Client: The target is a phage tail E family protein from Rhodospirillaceae, possibly just one domain of it.

Target sequence: MTNTNTVTVKFKVPLPYGDALLEELTLRKPKAGDLRGLKMSGLIELDVDTILKIVPRIASPHVVEAQLWELEADDLARLSNGVVGFFQ

Starting antibody Fv, numbered sequentially along each chain: VH: QVQLQQSGAEVKKPGESLKISCKGSGYTETYPGYGWVRQMPGKGLEWMGIIYPRISFIRYSPSFQGQVTISADKSISTAYMQWSSLKASDTAMYYCARRSRIIKFPSSSYSSDYKDIWGQGTMVTVSS VL: DIQMTQSPSTLSASVGDRVTITCRASQSLYRRLAWYQQKPGKAPKLLIYQGNILQSGVPSRFSGSESGTEFTLTISSLQPDDFATYYCQQRFIWGRTFGQGTKLEIK

The two are predicted to dock like this:
């Protein structure tokens, strides 16, 4: 039984992160404050801009949107599915 | 132990090409990254760029974009820096540096053990 | 890019003094800051990483601290071997900018 308040997204290609590489990113379940200024339709439809805005608000370790721009498309899809899974 | 051995000092004339190397030994990093740093005589350290060969990641400082080419040969654990046409202002010490650790998750168990390995430097002198 | 502003440019002090060198980042670094020592003709040597973690083999008189975007390197009791130039470097994003450097001169 996994912790339902978090999900860990493993990357196929490590993400550059300053002087390090991230092999994974842990997301906590968003609260209403984390969704401020975002459209639920963007989250449900996997809108890239919406995903890249919410992830910095809920990720561990802390990342910024610009670091996420380096994700391969399939790893972005994995990350997006991790986010959307909280709304199922 | 991870070590970085750089190619020897170079004395060149303006307009000549040059390729210098930084060879890693000692292993074990799955995704080695090679950073390059310039130090002009009497000046501070300037970050030039980095390559992670196994993930096809190359990034340059804006000041060096288009001025040099960073490359690598994964099969011999060697990174390169290359000029197509040297200028007198390229006279400097050039260091390569490599980190040896990937950050693991979850972040609360984030290891602080960290190795920062520098080559001995390659002095490049460009003069008429 | 993240700008690193290091001060002072030159610092003169006596053996036994407590000295402090400061770097200010143009944005938050989330502890991803390193301090280097460089002696003439030598490659830089890592002293402190992640803002306050002492590299193995570095004397305990060296320490680092941070407050917001301001980072400090402190040498608690200056020794003759500490004559060198010191640099901070941000390591949060791949454009790993250095501070301008501080030359520490021992009186």
């Amino acid at each position: 039984m996994t912790n339902t308040n978090t999900v860990t997204v493993k990357f196929k290609v490590p993400l550059p992160y300053g002087d390090a590489l991230l092999e994974e990113l842990t997301l906590r379940k968003p609260k209403a404050g984390d969704l401020r200024g975002l459209k639920m339709s963007g989250l449900i439809e996997l809108d890239v801009d919406t995903i890249l805005k919410i992830v910095p608000r809920i990720a561990s370790p802390h990342v910024v949107e610009a670091q996420l721009w380096e994700l391969e498309a399939d790893d972005l899809a994995r990350l997006s599915n991790g986010v959307v899974g909280f709304f199922q | 132990q991870v070590q970085l051995q750089q190619s020897g000092a170079e004395v060149k004339k303006p307009g000549e090409s040059l390729k210098i190397s930084c060879k890693g030994s000692g292993y074990t990093e799955t995704y080695p990254g090679y950073g390059w740093v310039r130090q002009m005589p009497g000046k501070g350290l300037e970050w030039m760029g980095i390559i992670y060969p196994r993930i096809s990641f190359i990034r340059y400082s804006p000041s060096f974009q288009g001025q040099v080419t960073i490359s690598a040969d994964k099969s011999i654990s060697t990174a390169y820096m290359q000029w197509s046409s040297l200028k007198a202002s390229d006279t400097a010490m050039y260091y390569c540096a490599r980190r040896s650790r990937i950050i693991k998750f979850p972040s609360s168990s984030y290891s602080s053990d960290y190795k920062d390995i520098w080559g001995q430097g390659t002095m490049v002198t460009v003069s008429s | 890019d993240i700008q690193m502003t290091q001060s002072p440019s030159t610092l003169s002090a006596s053996v036994g003094d407590r000295v402090t060198i400061t770097c200010r980042a143009s944005q938050s670094l989330y502890r991803r800051l390193a301090w280097y020592q460089q002696k003439p003709g030598k490659a830089p040597k890592l002293l402190i990483y992640q803002g306050n973690i002492l590299q193995s083999g570095v004397p305990s008189r060296f320490s680092g601290s941070e407050s917001g975007t301001e980072f400090t390197l402190t040498i608690s009791s200056l020794q003759p071997d500490d004559f060198a130039t010191y640099y901070c470097q941000q390591r949060f994003i791949w454009g790993r900018t250095f501070g301008q450097g501080t030359k520490l001169e021992i009186k």

Consultant: All structures and outcomes here are computed, not measured, with changes in binding reflecting how a structure prediction model rates each variant's interface.

Client: What does heavy Arg59Phe do?

Consultant: It is predicted to weaken binding. Heavy Arg59, in CDR-H2, forms a salt bridge with target Glu70, whereas phenylalanine has no charge and finds no steady contact. New packing appears elsewhere, against target Glu23, Glu24 and Gln67, but apparently cannot replace the charge pair.

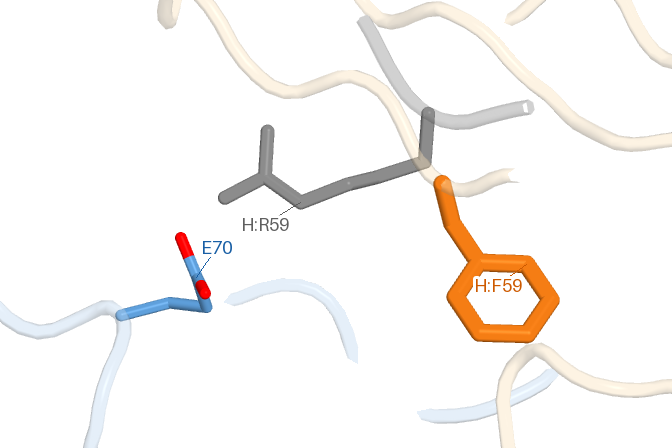
Heavy Arg59Phe beside target Glu70, with the old side chain in gray, the new one in orange and target residues in blue. In every panel, a dashed line is a polar contact in that particular model; the text counts only contacts that most of the models share.

Client: And light Arg91Lys?

Consultant: Predicted binding is essentially unchanged. This CDR-L3 position keeps its packing and backbone hydrogen bond with target Asp19 but loses the salt bridge, which suggests that this charge pair is dispensable. The starting design remains the running best.

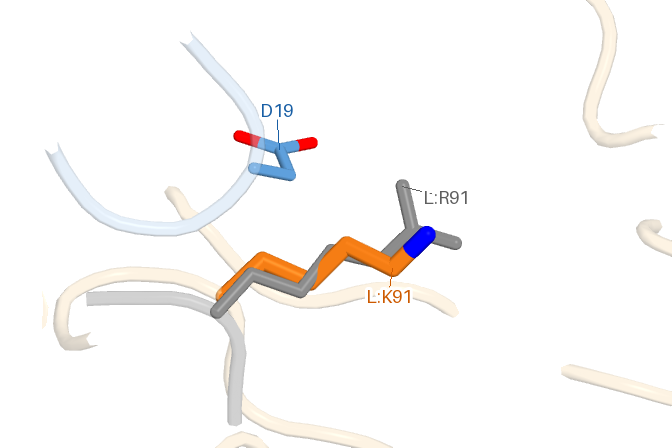
Light Arg91Lys with target Asp19.

Client: What about heavy Pro106Arg together with light Phe92Val?

Consultant: That variant is far less likely to bind, by the model, which cannot place it reliably on the target. Heavy Pro106 only grazes target Thr26, but light Phe92 lies against target Tyr17, Val64 and Gln67, with backbone hydrogen bonds to Gly18 and Gln67. Valine may be too small for that surface, or removing proline may loosen CDR-H3; the two effects cannot be separated.

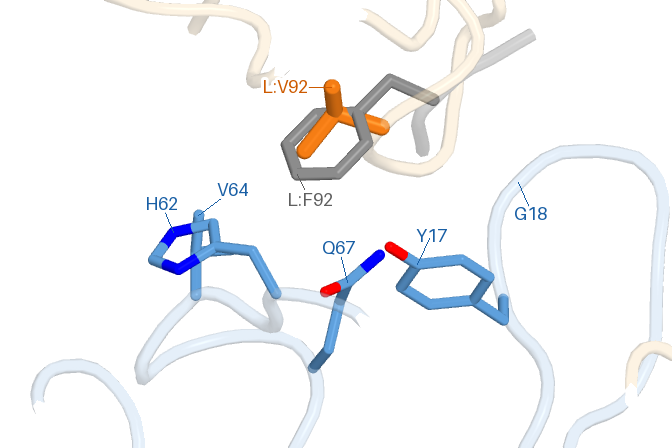
Light Phe92Val with target Tyr17, Gly18, His62, Val64 and Gln67.

Client: Suppose heavy Arg59Leu is paired with light Arg91Phe.

Consultant: The pair is computed to be unfavorable. Leucine gives up the salt bridge to target Glu70, and phenylalanine only brushes target Gly18 and Asp19. Light Tyr30 also loses its hydrogen bond to target His62, and light Arg32 its salt bridge to Asp19. The loss at heavy 59 echoes the first variant, though either mutation could contribute.

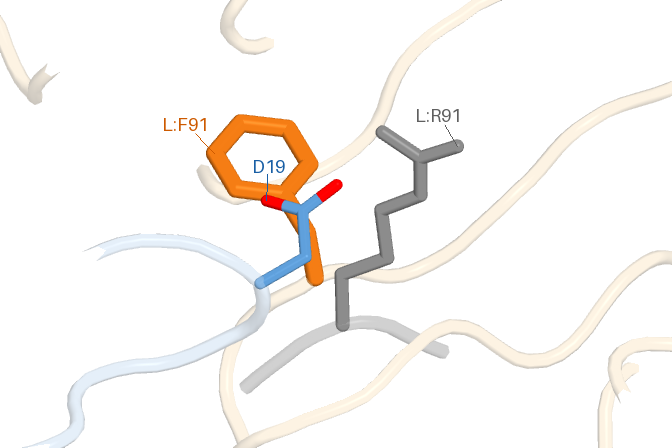
Light Arg91Phe next to target Asp19.

Client: How does light Arg96Leu fare?

Consultant: It is predicted to strengthen binding and becomes the running best. The arginine, in CDR-L3, rests against target Asp19 without forming a salt bridge, while leucine contacts both Gly18 and Asp19. Light Trp94 gains packing on target Gln67, although light Tyr30 loses its hydrogen bond to His62. A compact nonpolar side chain probably fits this target loop better than a long one whose charge goes unpaired.

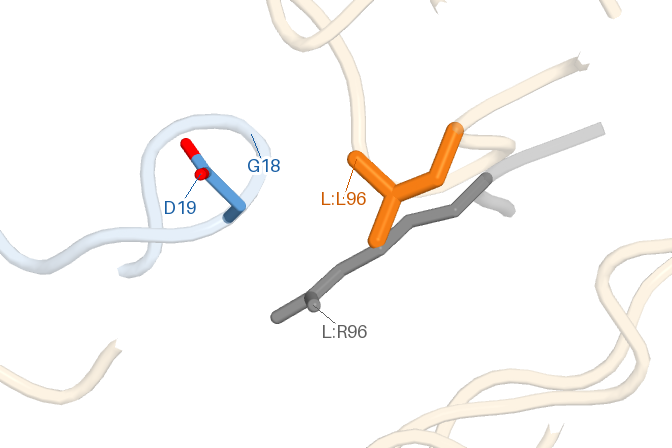
Light Arg96Leu with target Gly18 and Asp19.

Client: What happens with heavy Ile103Met?

Consultant: The model sees no real difference, so isoleucine stays. At this CDR-H3 position, methionine covers the same target Tyr17, Ala20 and Leu22 and keeps the backbone hydrogen bond to Leu21. Light Trp94 slips off target Gln67 at no evident cost. This largely hydrophobic patch seems to accept either shape.

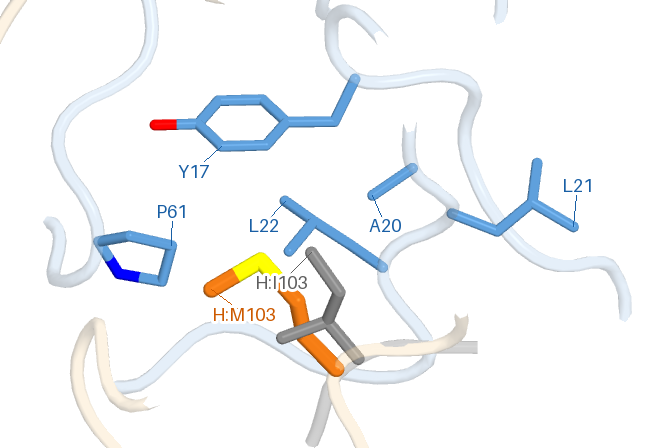
Heavy Ile103Met among target Tyr17, Ala20, Leu21, Leu22 and Pro61.

Client: Take heavy Tyr52Phe with light Arg91Ser, Trp94Phe and Leu96Phe.

Consultant: Together they leave predicted binding about level, and none is kept. Heavy 52 still touches target Leu21 but, without its hydroxyl, loses a hydrogen bond to the Asp19 backbone. Light 91 and light Arg32 lose their salt bridges to Asp19, light 94 leaves target Ala66 and Gln67, and light 96 contacts only Asp19. Those salt bridges look expendable, though gains and losses may be canceling.

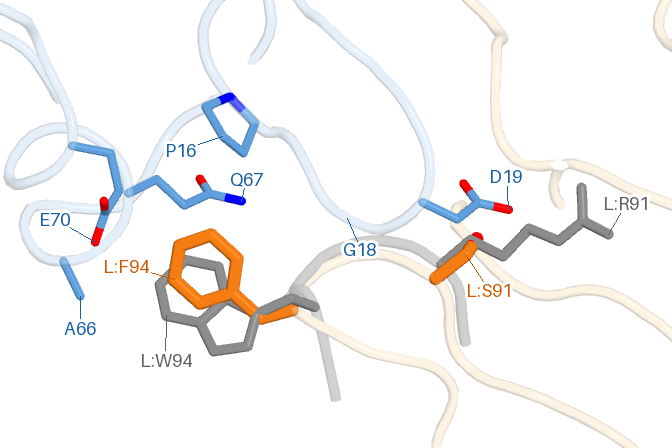
Light Trp94Phe and Arg91Ser with target Pro16, Gly18, Asp19, Ala66, Gln67 and Glu70.

Client: And heavy Ile103Leu plus heavy Tyr110Trp?

Consultant: That combination is computed to be neutral and is not carried forward. Leucine reproduces isoleucine's packing on target Tyr17, Ala20 and Leu22, along with the backbone bond to Leu21. Neither ring at heavy 110 engages the target steadily, and a new hydrogen bond from heavy Tyr114 to target Asp19 brings no apparent benefit.

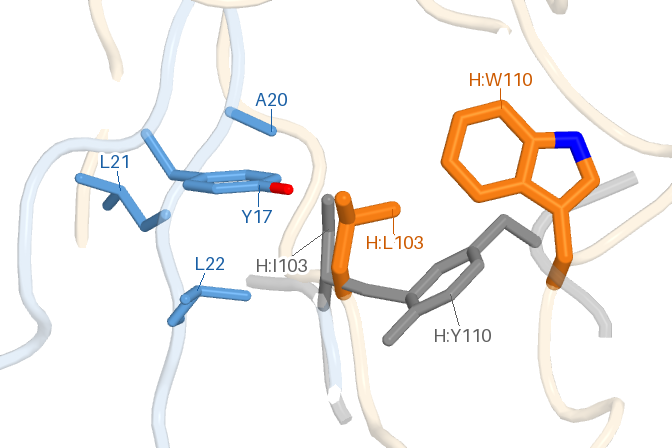
Heavy Ile103Leu and Tyr110Trp with target Tyr17, Ala20, Leu21 and Leu22.

Client: What comes of heavy Phe57Tyr with light Arg32Asn, Arg91Thr and Trp94Tyr?

Consultant: This set is predicted to stabilize the complex, and all four mutations enter the running best. Heavy Tyr57 keeps the ring's packing on target Pro16 and Glu70. Light Asn32, in CDR-L1, trades a salt bridge to target Asp19 for a hydrogen bond to Tyr17. Light Thr91 touches Asp19 without a salt bridge, light Tyr94 has no steady contact, and heavy Arg101 now meets target Ala20. Smaller neutral residues may relieve crowding of positive charge around Asp19, but no single mutation can be credited.

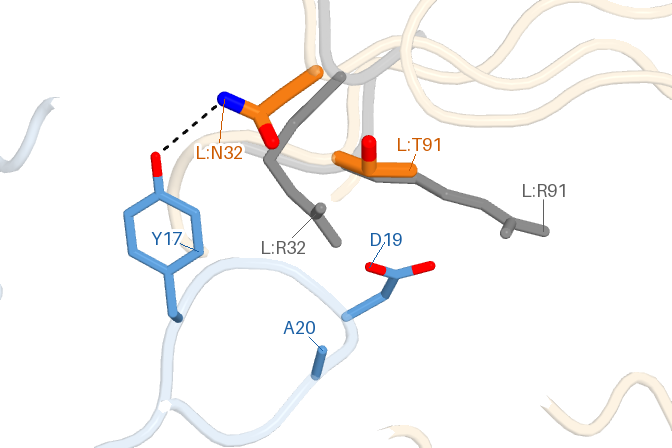
Light Arg91Thr and Arg32Asn with target Tyr17, Asp19 and Ala20.

Client: What does heavy Tyr110Trp do alone?

Consultant: It makes no appreciable difference to predicted binding. Neither tyrosine nor tryptophan holds a contact from this part of CDR-H3, so the larger ring seems to have nothing to add. Tyrosine stays.

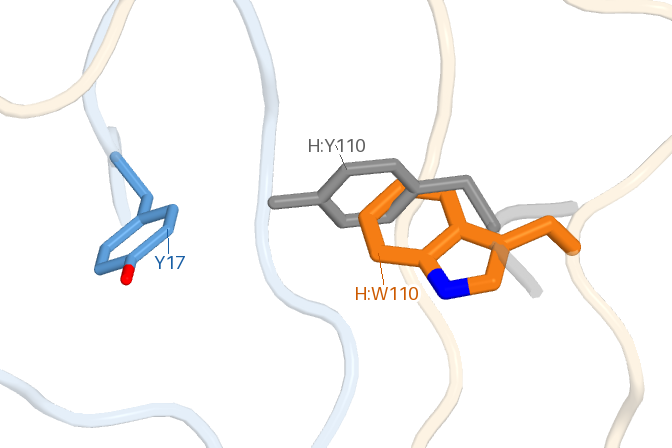
Heavy Tyr110Trp, shown with target Tyr17.

Client: How about light Leu96Arg?

Consultant: The reversion is predicted to destabilize the complex, so leucine stays. Arginine keeps the packing on target Gly18 and Asp19 and adds a hydrogen bond to the Gly18 backbone. Heavy Arg99 gains a salt bridge to Asp19, while heavy Tyr52 loses its bond to that residue's backbone. The contacts alone hardly explain the drop, but leucine is now favored over arginine in two backgrounds.

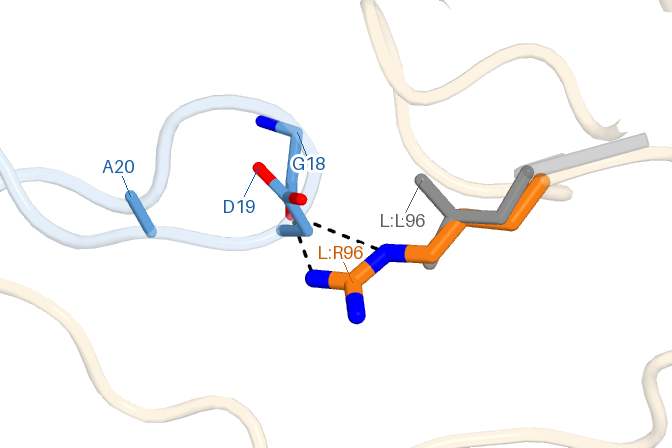
Light Leu96Arg with target Gly18, Asp19 and Ala20.

Client: And heavy Ile103Tyr?

Consultant: By the model, it is about as likely to bind as the running best, which stands. The ring keeps target Tyr17 and Leu22 and reaches Pro61, leaving Ala20 to heavy Tyr110. The backbone bond to target Leu21 survives, but the one to Glu23 goes, as does heavy Tyr52's bond to Asp19. There seems to be room for an aromatic, with no net gain.

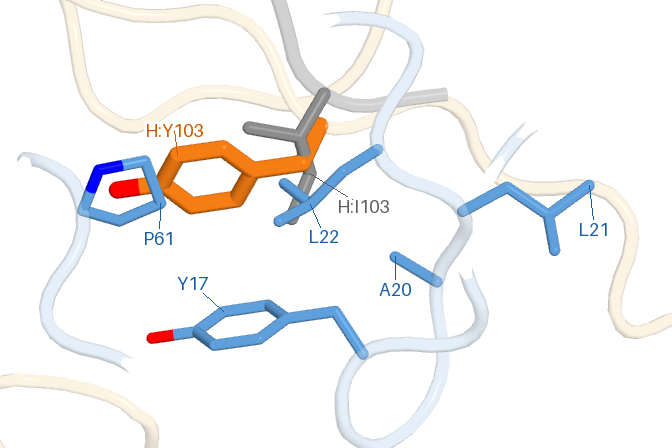
Heavy Ile103Tyr among target Tyr17, Ala20, Leu21, Leu22 and Pro61.

Client: What about heavy Ile103Leu with light Ile93Leu?

Consultant: This variant is more likely to bind, by the model, and takes over as the running best. Heavy Leu103 holds target Tyr17, Leu22 and the backbone bond to Leu21, while releasing Ala20 and Glu23. Light 93 only skims target Gly18, Val64 and Gln67, before and after. Heavy Arg99 gains a salt bridge to target Asp19, and heavy Tyr31 leaves Leu21. That bridge might help, but it also appears with light Leu96Arg, so the source of the gain is unclear.

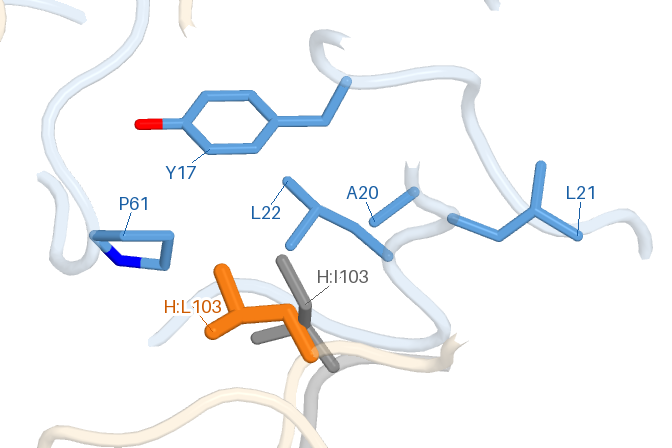
Heavy Ile103Leu with target Tyr17, Ala20, Leu21, Leu22 and Pro61.

Client: Consider heavy Tyr57Leu and Leu103Phe with light Tyr30Asp and Leu96Trp.

Consultant: They are predicted to weaken binding sharply. Heavy Leu57 keeps target Pro16 but loses Glu70, and light Asp30 scarcely reaches target His62, which the tyrosine lay against. Heavy Phe103 adds target Pro61, and light Trp96 still touches Gly18 and Asp19. Despite some new contacts elsewhere, heavy Arg99's salt bridge, heavy Ile55's packing on Pro16 and light Asn32's bond to Tyr17 disappear. Since heavy 103 tolerates tyrosine, the two lost rings or the bulky tryptophan are likelier causes, though none is isolated.

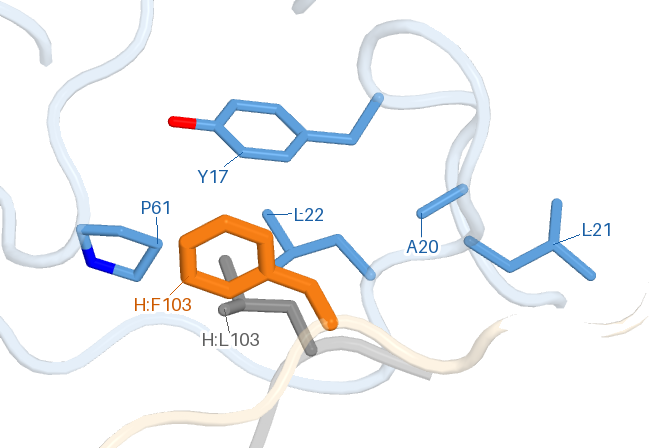
Heavy Leu103Phe with target Tyr17, Ala20, Leu21, Leu22 and Pro61.

Client: What of heavy Tyr31Asp, Leu103Asp and Tyr110Phe with light Leu96Phe?

Consultant: That set is computed to be strongly unfavorable, and no dependable bound arrangement emerges. In the running best, heavy Tyr31 rests on target Pro14, heavy Leu103 on Tyr17 and Leu22, and light Leu96 on Gly18 and Asp19; heavy Tyr110 has no steady partner. Placing aspartates against nonpolar surfaces, near an already acidic stretch of the target, is a plausible cause, but the blame cannot be divided.

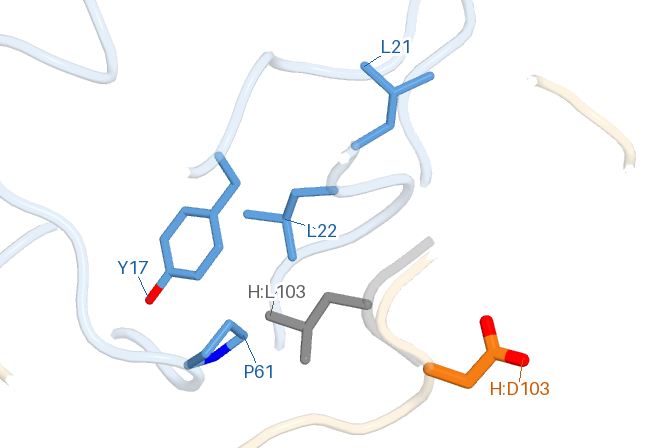
Heavy Leu103Asp with target Tyr17, Leu21, Leu22 and Pro61.

Client: How do heavy Gly33Ile and Tyr110Trp fare together?

Consultant: The variant is less likely to bind, by the model. Glycine, in CDR-H1, has no steady contact, whereas isoleucine presses on target Ala20 and Leu21, and heavy Tyr31, Tyr52 and Leu103 all gain packing. Heavy 110 still makes no lasting contact. Because Tyr110Trp alone is neutral in an earlier background, suspicion falls on the isoleucine, though the added contacts do not explain the loss.

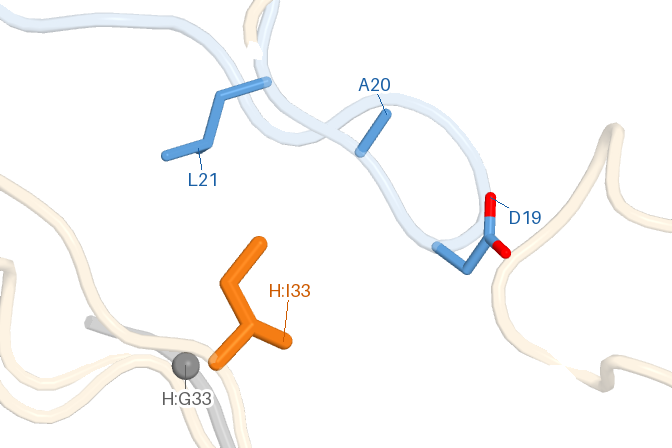
Heavy Gly33Ile with target Asp19, Ala20 and Leu21.

Client: And heavy Gly33Ile with heavy Tyr52Phe?

Consultant: This pairing is predicted to destabilize the complex, leaving the running best in place. Isoleucine again meets target Leu21. Phenylalanine keeps Leu21 and adds Pro16 but loses the hydrogen bond to the Asp19 backbone, while heavy Leu103 shifts from target Leu22 to Ala20. Both variants carrying heavy Ile33 fall behind, suggesting that glycine supplies needed space or backbone freedom, although Gly33Ile never appears alone.

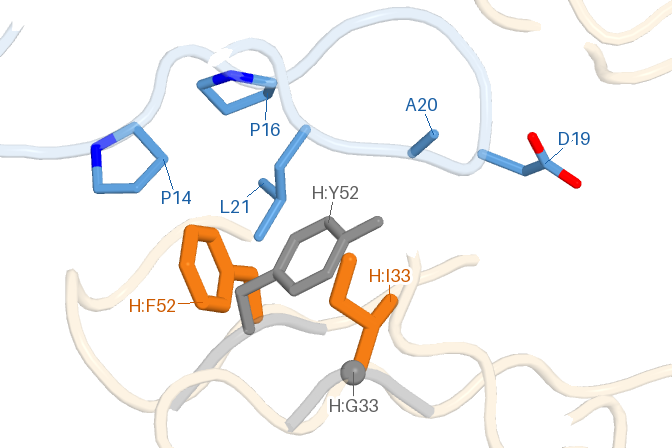
Heavy Tyr52Phe and Gly33Ile with target Pro14, Pro16, Asp19, Ala20 and Leu21.

Client: Which design is best overall?

Consultant: The one carrying heavy Phe57Tyr and Ile103Leu with light Arg32Asn, Arg91Thr, Ile93Leu, Trp94Tyr and Arg96Leu. By the model, it is far more likely to bind than the starting design, and its interface is predicted with confidence.

Its sequence: VH: QVQLQQSGAEVKKPGESLKISCKGSGYTETYPGYGWVRQMPGKGLEWMGIIYPRISYIRYSPSFQGQVTISADKSISTAYMQWSSLKASDTAMYYCARRSRILKFPSSSYSSDYKDIWGQGTMVTVSS VL: DIQMTQSPSTLSASVGDRVTITCRASQSLYRNLAWYQQKPGKAPKLLIYQGNILQSGVPSRFSGSESGTEFTLTISSLQPDDFATYYCQQTFLYGLTFGQGTKLEIK

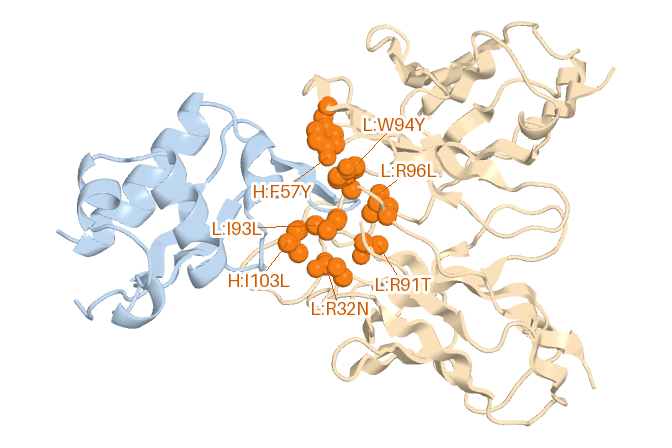
The whole final complex, with the target in pale blue, the binder in pale orange and side chains that differ from the start as orange spheres.

Client: So what does this target want from a binder?

Consultant: The predictions favor a close grip on the target's stretch from Pro16 to Leu22. Heavy Arg101 and Leu103 bond backbone to backbone with target Leu21, and heavy 103 suits a sizable hydrophobic or aromatic side chain against Tyr17 and Leu22. Around target Asp19, they favor heavy Arg99 as the charged partner, heavy Tyr52 bonding to the backbone, and compact neutral light residues: Leu96, Thr91 and, at neighboring Tyr17, Asn32. Of those three, only leucine is supported on its own.

Farther out, the predictions favor heavy Arg59 paired with target Glu70. The best design also keeps rings at heavy 31 on target Pro14, heavy 57 on Pro16 and Glu70, heavy 105 on Ser60 and Pro61, light 30 on His62, and light 92 on Tyr17, His62 and Val64.

They argue against nonpolar replacements at heavy 59 and arginine at light 96. Less certainly, since these come in combinations, they disfavor bulk at heavy 33, shrinking light Phe92, and aspartate at heavy 31, heavy 103 or light 30.